Reading a minibinder interface on a Dendrobium pentatricopeptide repeat protein

The starting design is an 87-residue minibinder that lays its first two helices against a helical surface of a pentatricopeptide repeat-containing protein from Dendrobium.

Target: MYDGCGDIRTAWSLFENMEDKDVISWTAMVAWLANLGQLDQARELFNRMPERDIISWTVMIDEYINENHFKEVLEIFREMQDMSVRPDEFTMVSVLTACANFGYQKST

Starting binder: PPSLFEVIVELFANFSPPSPRAQKLLRKLAEAAIRYLRAKSRRERRRALEEMRRIVRELLEEVGDDEHNRSFAEALYRKIEEELEQQ

Here is the predicted structure of the unmutated complex.
Amino acid sequence: MYDGCGDIRTAWSLFENMEDKDVISWTAMVAWLANLGQLDQARELFNRMPERDIISWTVMIDEYINENHFKEVLEIFREMQDMSVRPDEFTMVSVLTACANFGYQKST
Amino acid sequence: PPSLFEVIVELFANFSPPSPRAQKLLRKLAEAAIRYLRAKSRRERRRALEEMRRIVRELLEEVGDDEHNRSFAEALYRKIEEELEQQ
């Protein structure tokens, strides 16, 4: 009843036991967790990635937008800037659209 | 050096709108920035920048002496001025 993350723990265990994780496997796992709505776990895995590709950044931003986590969108974007990762035009429009729709509504 | 887009997002991340009018101005700013990104001509791009400048000037009037808000709005104003000089 309580814990809907049994499959997640199994997948996490299988991933952790992989000997040679490449960027593709890291990104696939982050995307899978994010699509399941497990944003805390997806973020934790994203933070552990040895190298982050543009797809992993985009997945995190898009899912935070979908879940109305505007503060976390801005935090991820700040991290992109700190790492000198440039968002593409689609991502920039998505972030600005979120700013227009959500940027001040969170104050209450 | 930060891009215009990066300066805009930094403002949204740190600006605490002091009034409902400032909130409306922030919404207009985001919409003008989208027009800038989507502009198909130099003239459209320049008009979007000029609109953004007007909005930020109004934001500066709304914040008064609030140093925190003022610093972010002034940074964006200067960046817009730099972009206009390069057009």

Binder helix 1 meets the target around L74, F77 and R78, while helix 2 runs past M92, L96, A100 and Y104. All structures, and all verdicts on binding, are computed rather than measured. Each step makes substitutions in the baseline, the best binder so far.

Step 1. Problem: Binder R38, in helix 2, grazes target E89 and V93. Is the R38K variant predicted to bind more or less avidly than the baseline? Solution: About equally. K38 rests on V93, and one long, positive side chain seems as good as another here. The baseline stays.

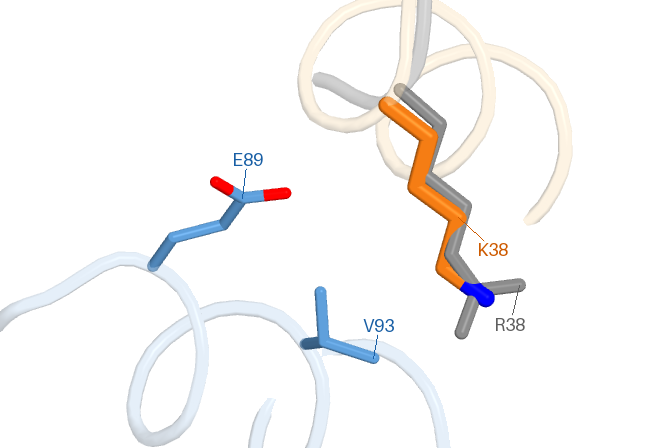
R38K near target E89 and V93, with the old side chain gray, the new one orange and target residues blue. Here and below, any dashes link polar atoms that lie close in one sampled model; the text goes by what most predictions agree on, which may be fewer bonds.

Step 2. Problem: Binder P1, in a loop, has no lasting target contact, and R38 skims E89 and V93. What is your call on P1S+R38K: keep, cut or indifferent? Solution: Indifferent; predicted binding is flat, so neither is adopted. K38 again meets V93, while S1 finds no partner.

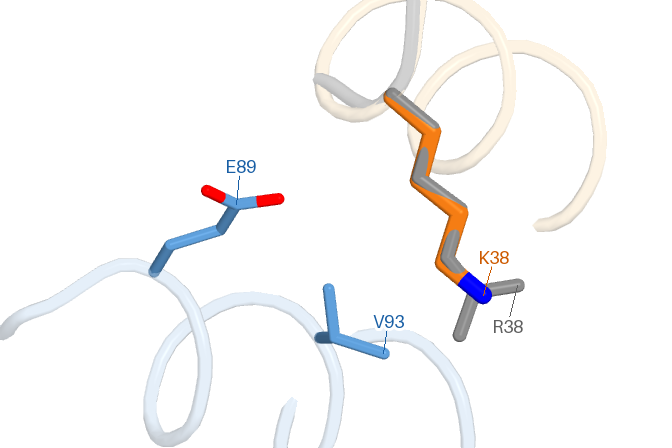
R38K beside target E89 and V93.

Step 3. Problem: Does P1S alone, at the binder's free tip, leave predicted binding intact? Solution: Yes, essentially untouched. Serine stays clear of the target just as proline does, which probably explains the tie. P1 remains.

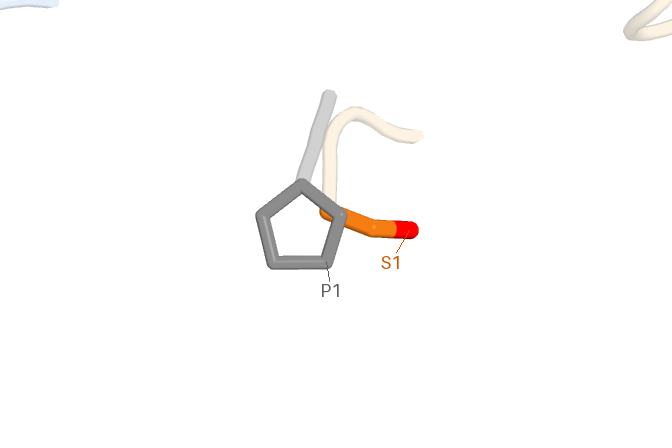
P1S, with no target residue near enough to draw.

Step 4. Problem: Binder A30, in helix 2, sits against target A100. Does A30L enhance predicted affinity? Solution: No, it diminishes it, and A30 stays. L30 reaches L96 as well as A100, but binder A33 and I34 both lose L96. Despite gains elsewhere, including a salt bridge from R38 to target E89, the added bulk appears to disturb a close fit.

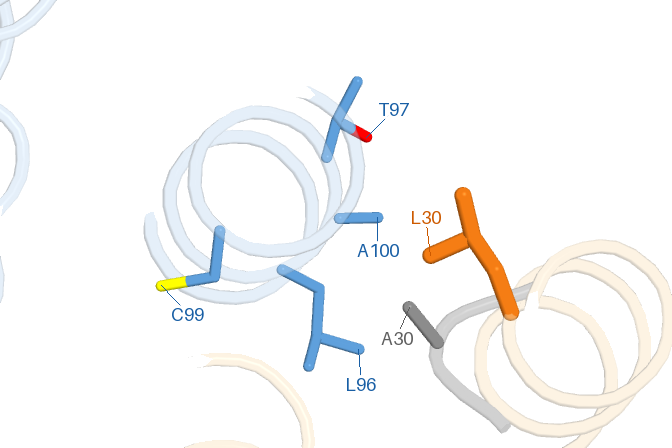
A30L among target L96, T97, C99 and A100.

Step 5. Problem: Binder E10, in helix 1, forms a salt bridge with target R78, and Q23, in helix 2, lies against Y104. Should E10Q+Q23F bind more or less avidly? Solution: Less avidly, by prediction, so both are dropped. F23 still touches Y104, but neutral Q10 holds no partner. The lost charge pair is a plausible cause, though the substitutions are not separated.

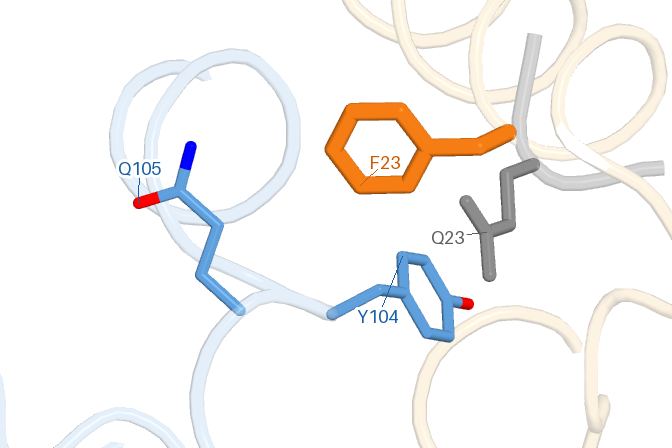
Q23F near target Y104 and Q105.

Step 6. Problem: Binder A13, in helix 1, touches target L74, while binder L76, in helix 4, lies outside the interface. Keep, cut or indifferent on A13L+L76I? Solution: Keep; predicted binding improves, and both enter the baseline. L13 spans K71 and L74, while I76 stays off the target. Leucine probably fills space that alanine leaves empty, but a contribution from L76I cannot be excluded.

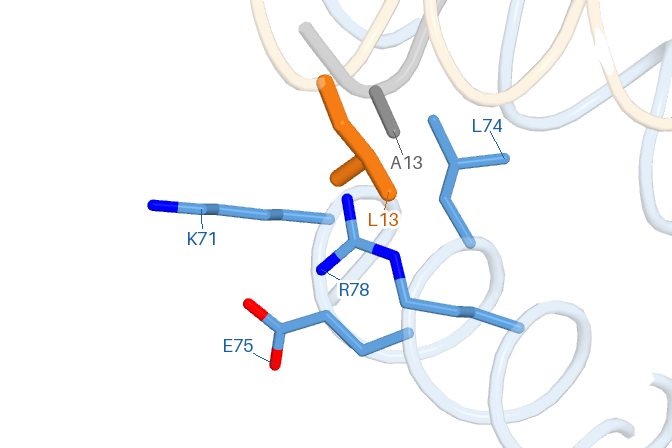
A13L among target K71, L74, E75 and R78.

Step 7. Problem: Binder E6, in helix 1, leans on target F77 and Q81. Does E6D leave predicted binding intact? Solution: Yes, practically unchanged, and E6 stays. The shorter acid keeps both contacts, suggesting that glutamate's extra reach is unnecessary.

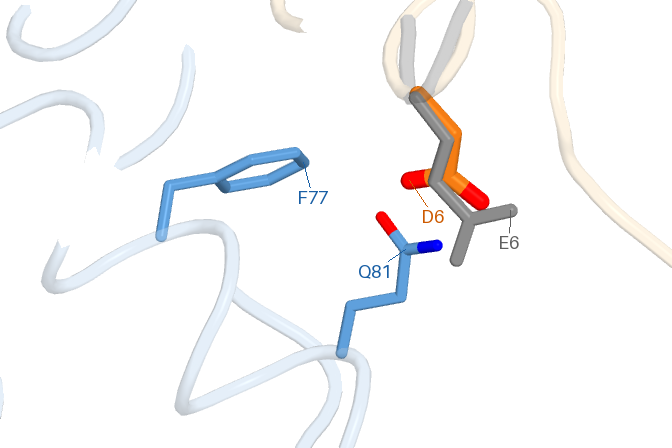
E6D beside target F77 and Q81.

Step 8. Problem: Binder L26, in helix 2, makes no consistent target contact. Does L26E enhance predicted affinity? Solution: Yes, and it joins the baseline. E26 forms a salt bridge with target K106, and binder Q23 gains a hydrogen bond to the G103 backbone. The likely benefit is that an idle hydrocarbon side chain becomes a partner for a nearby positive charge.

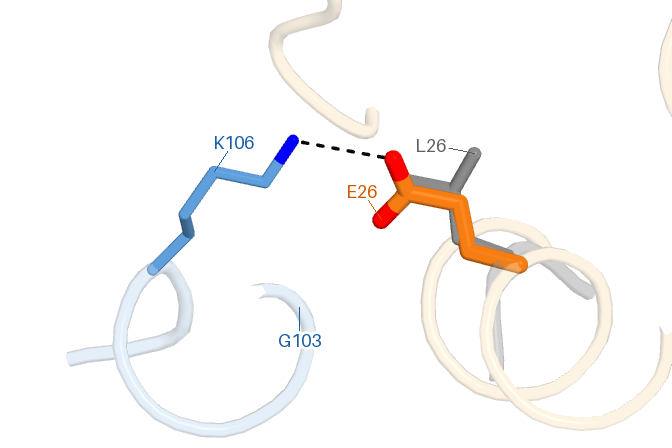
L26E near target G103 and K106.

Step 9. Problem: Binder E10 pairs with target R78, and L13 covers K71 and L74. Would you expect E10K+L13F to bind more or less avidly? Solution: Far less avidly in the model; both are rejected. K10 loses the salt bridge. F13 trades K71 for F77 and R78, and binder E6 slips off F77 and Q81. Charge repulsion, an oversized ring or both may be responsible.

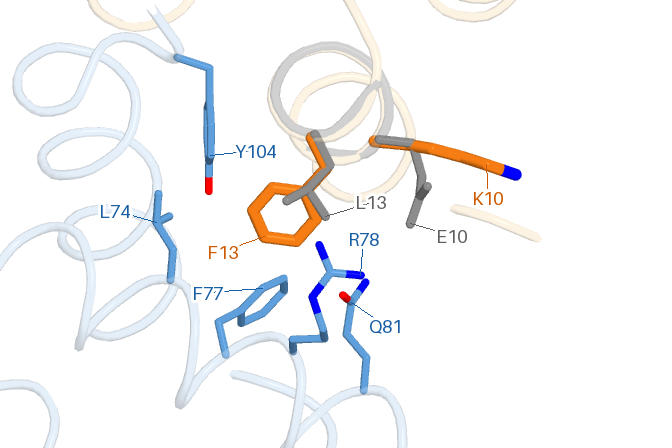
E10K+L13F near target L74, F77, R78, Q81 and Y104, with the old binder laid onto the new pose.

Step 10. Problem: Binder F5, in helix 1, nestles against target M92 and L96, and loop residue F15 makes a backbone hydrogen bond to K106. What is your call on F5Y+F15L? Solution: Cut; predicted binding worsens greatly. Y5 keeps both contacts, but L15 only brushes K106, and binder Q23 loses its bond to G103. A hydroxyl may suit that greasy patch poorly, or the loop may need phenylalanine to hold its shape.

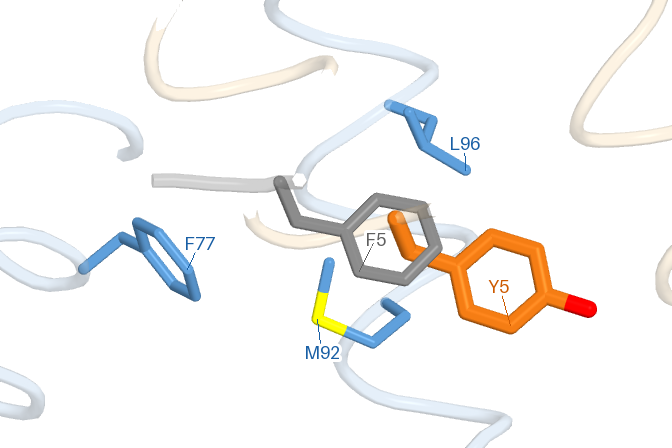
F5Y beside target F77, M92 and L96.

Step 11. Problem: In helix 2, binder A30 meets target A100, and L37 fits against E89, M92 and V93. Does A30V+L37M leave predicted binding intact? Solution: No, it impairs it severely and is discarded. V30 adds L96, as leucine does in step 4, while M37 retains only M92. Crowding at 30 and thinner packing at 37 could both contribute.

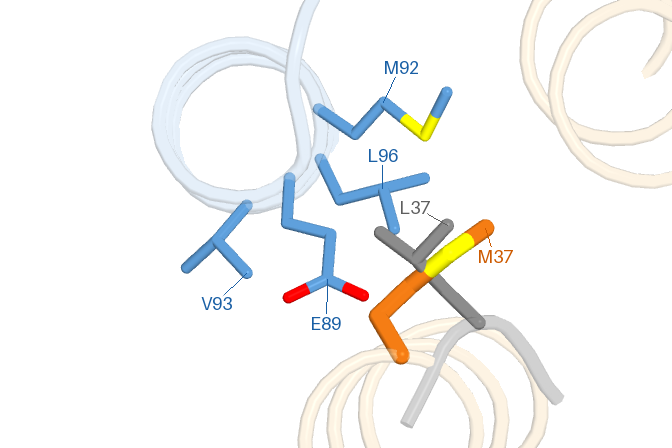
L37M among target E89, M92, V93 and L96.

Step 12. Problem: Binder L11, in helix 1, just brushes target K106, while L37 contacts E89, M92 and V93. Does L11N+L37K enhance predicted affinity? Solution: No, it is greatly diminished, and the baseline stands. The model cannot place this variant reliably, so there are no contacts to interpret. Replacing two leucines with polar residues might harm the interface or the binder's own fold.

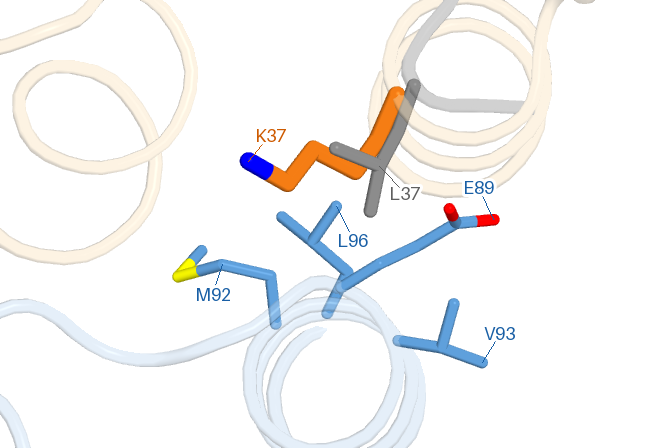
L37K near target E89, M92, V93 and L96, with the variant laid onto the earlier design's pose.

Step 13. Problem: Binder L13 lies across target K71 and L74. Is L13V predicted to bind more or less avidly? Solution: Far less avidly, so leucine stays. V13 holds L74 but misses K71, and binder V9 loses L74. Valine is shorter and less comfortable in a helix, so this lone substitution suggests that leucine's reach and shape matter.

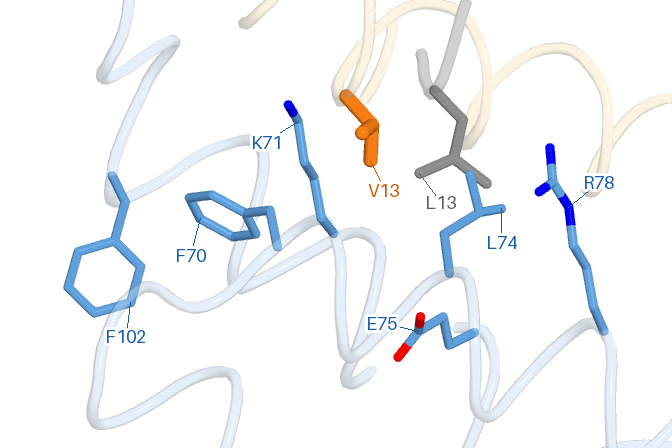
L13V among target F70, K71, L74, E75, R78 and F102.

Step 14. Problem: Binder F12, in helix 1, presses on target C99 and G103, and both F12 and F15 make backbone hydrogen bonds to K106. Keep, cut or indifferent on F12W+F15Y? Solution: Cut; predicted binding falls sharply. W12 touches C99 and hydrogen-bonds to its backbone, but G103 and both bonds to K106 are lost, with Y15 disengaged. Either enlarged ring may displace this stretch of the binder.

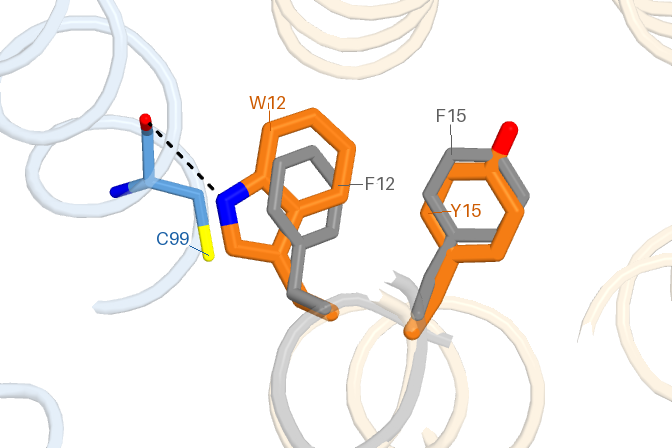
F12W+F15Y near target C99, with the old binder laid onto the new pose.

Step 15. Problem: Binder E6 rests on target F77 and Q81, and L37 on E89, M92 and V93. Does E6L+L37F leave predicted binding intact? Solution: No, it impairs it badly, and neither is kept. L6 hardly meets F77 or Q81, while F37 exchanges E89 and V93 for L96. Position 6 may prefer a polar group, or the ring may fit poorly at 37.

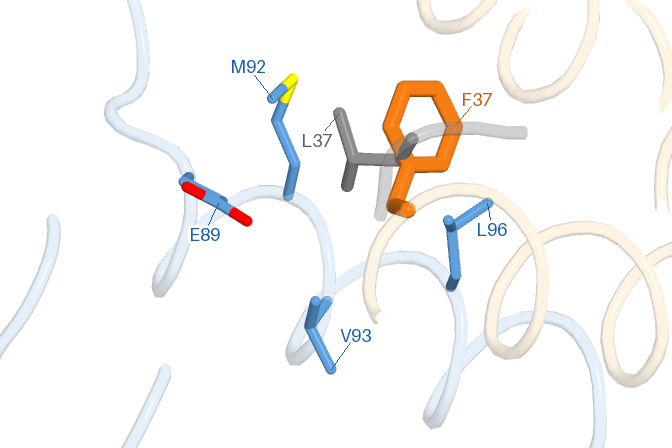
L37F among target E89, M92, V93 and L96.

Step 16. Problem: Binder E6 contacts target F77 and Q81, while Q23 touches S107 and hydrogen-bonds to it and to the backbones of G103 and Y104. Does E6T+Q23N enhance predicted affinity? Solution: Yes, and both are carried forward. T6 hydrogen-bonds to Q81, N23 keeps only the G103 bond, and binder R27 gains contact with G103. The new Q81 bond may help, but with others lost, the contacts do not fully explain the gain.

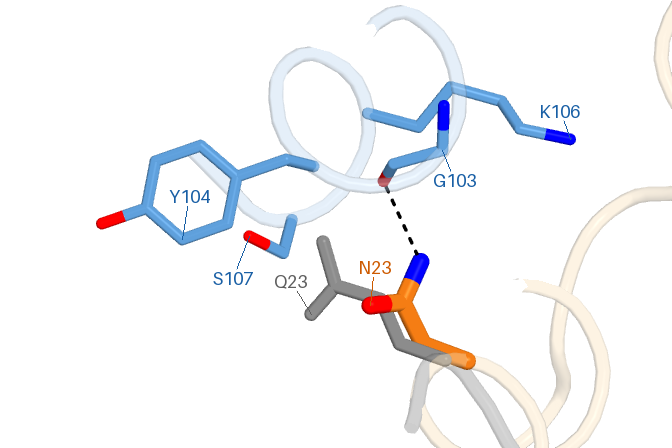
Q23N near target G103, Y104, K106 and S107.

The best design overall carries E6T+A13L+Q23N+L26E+L76I. It is predicted to bind far better than the start, with a confidently modelled interface.

Final binder: PPSLFTVIVELFLNFSPPSPRANKLERKLAEAAIRYLRAKSRRERRRALEEMRRIVRELLEEVGDDEHNRSFAEAIYRKIEEELEQQ

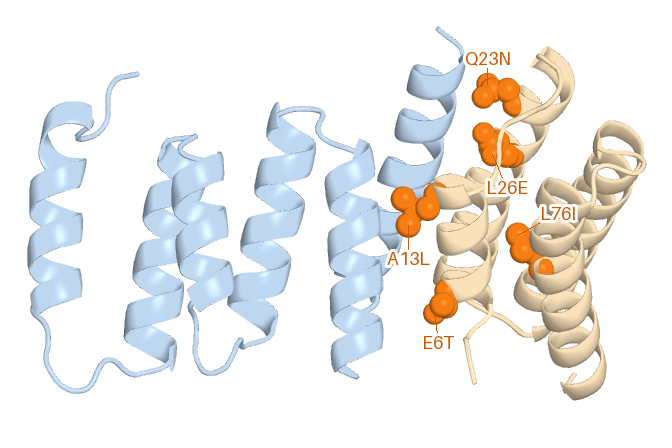
The whole final complex, with the target pale blue, the binder pale orange and side chains that differ from the start as orange spheres.

What does this target want from a binder? The predictions favor closely fitted nonpolar side chains: binder F5 on target M92 and L96, V9 on L74 and F77, F12 on C99 and G103, and L13 on K71, L74 and R78. In helix 2, they favor small A30 against A100, A33 and I34 on L96, and L37 on E89, M92 and V93.

Around this core, they favor acids at binder 10 and 26, facing target R78 and K106, and short polar residues at 6 and 23, bonding to Q81 and the G103 backbone. Binder F12 and F15 also hold K106 through backbone hydrogen bonds. Positions 1 and 38 tolerate the replacements tried.

The clearest things to avoid are valine at 13 and leucine at 30, each predicted to weaken binding on its own. Removing the acid at 10, altering the phenylalanines at 5, 12 or 15, and replacing L37 also look unfavorable, though that evidence comes only from paired substitutions.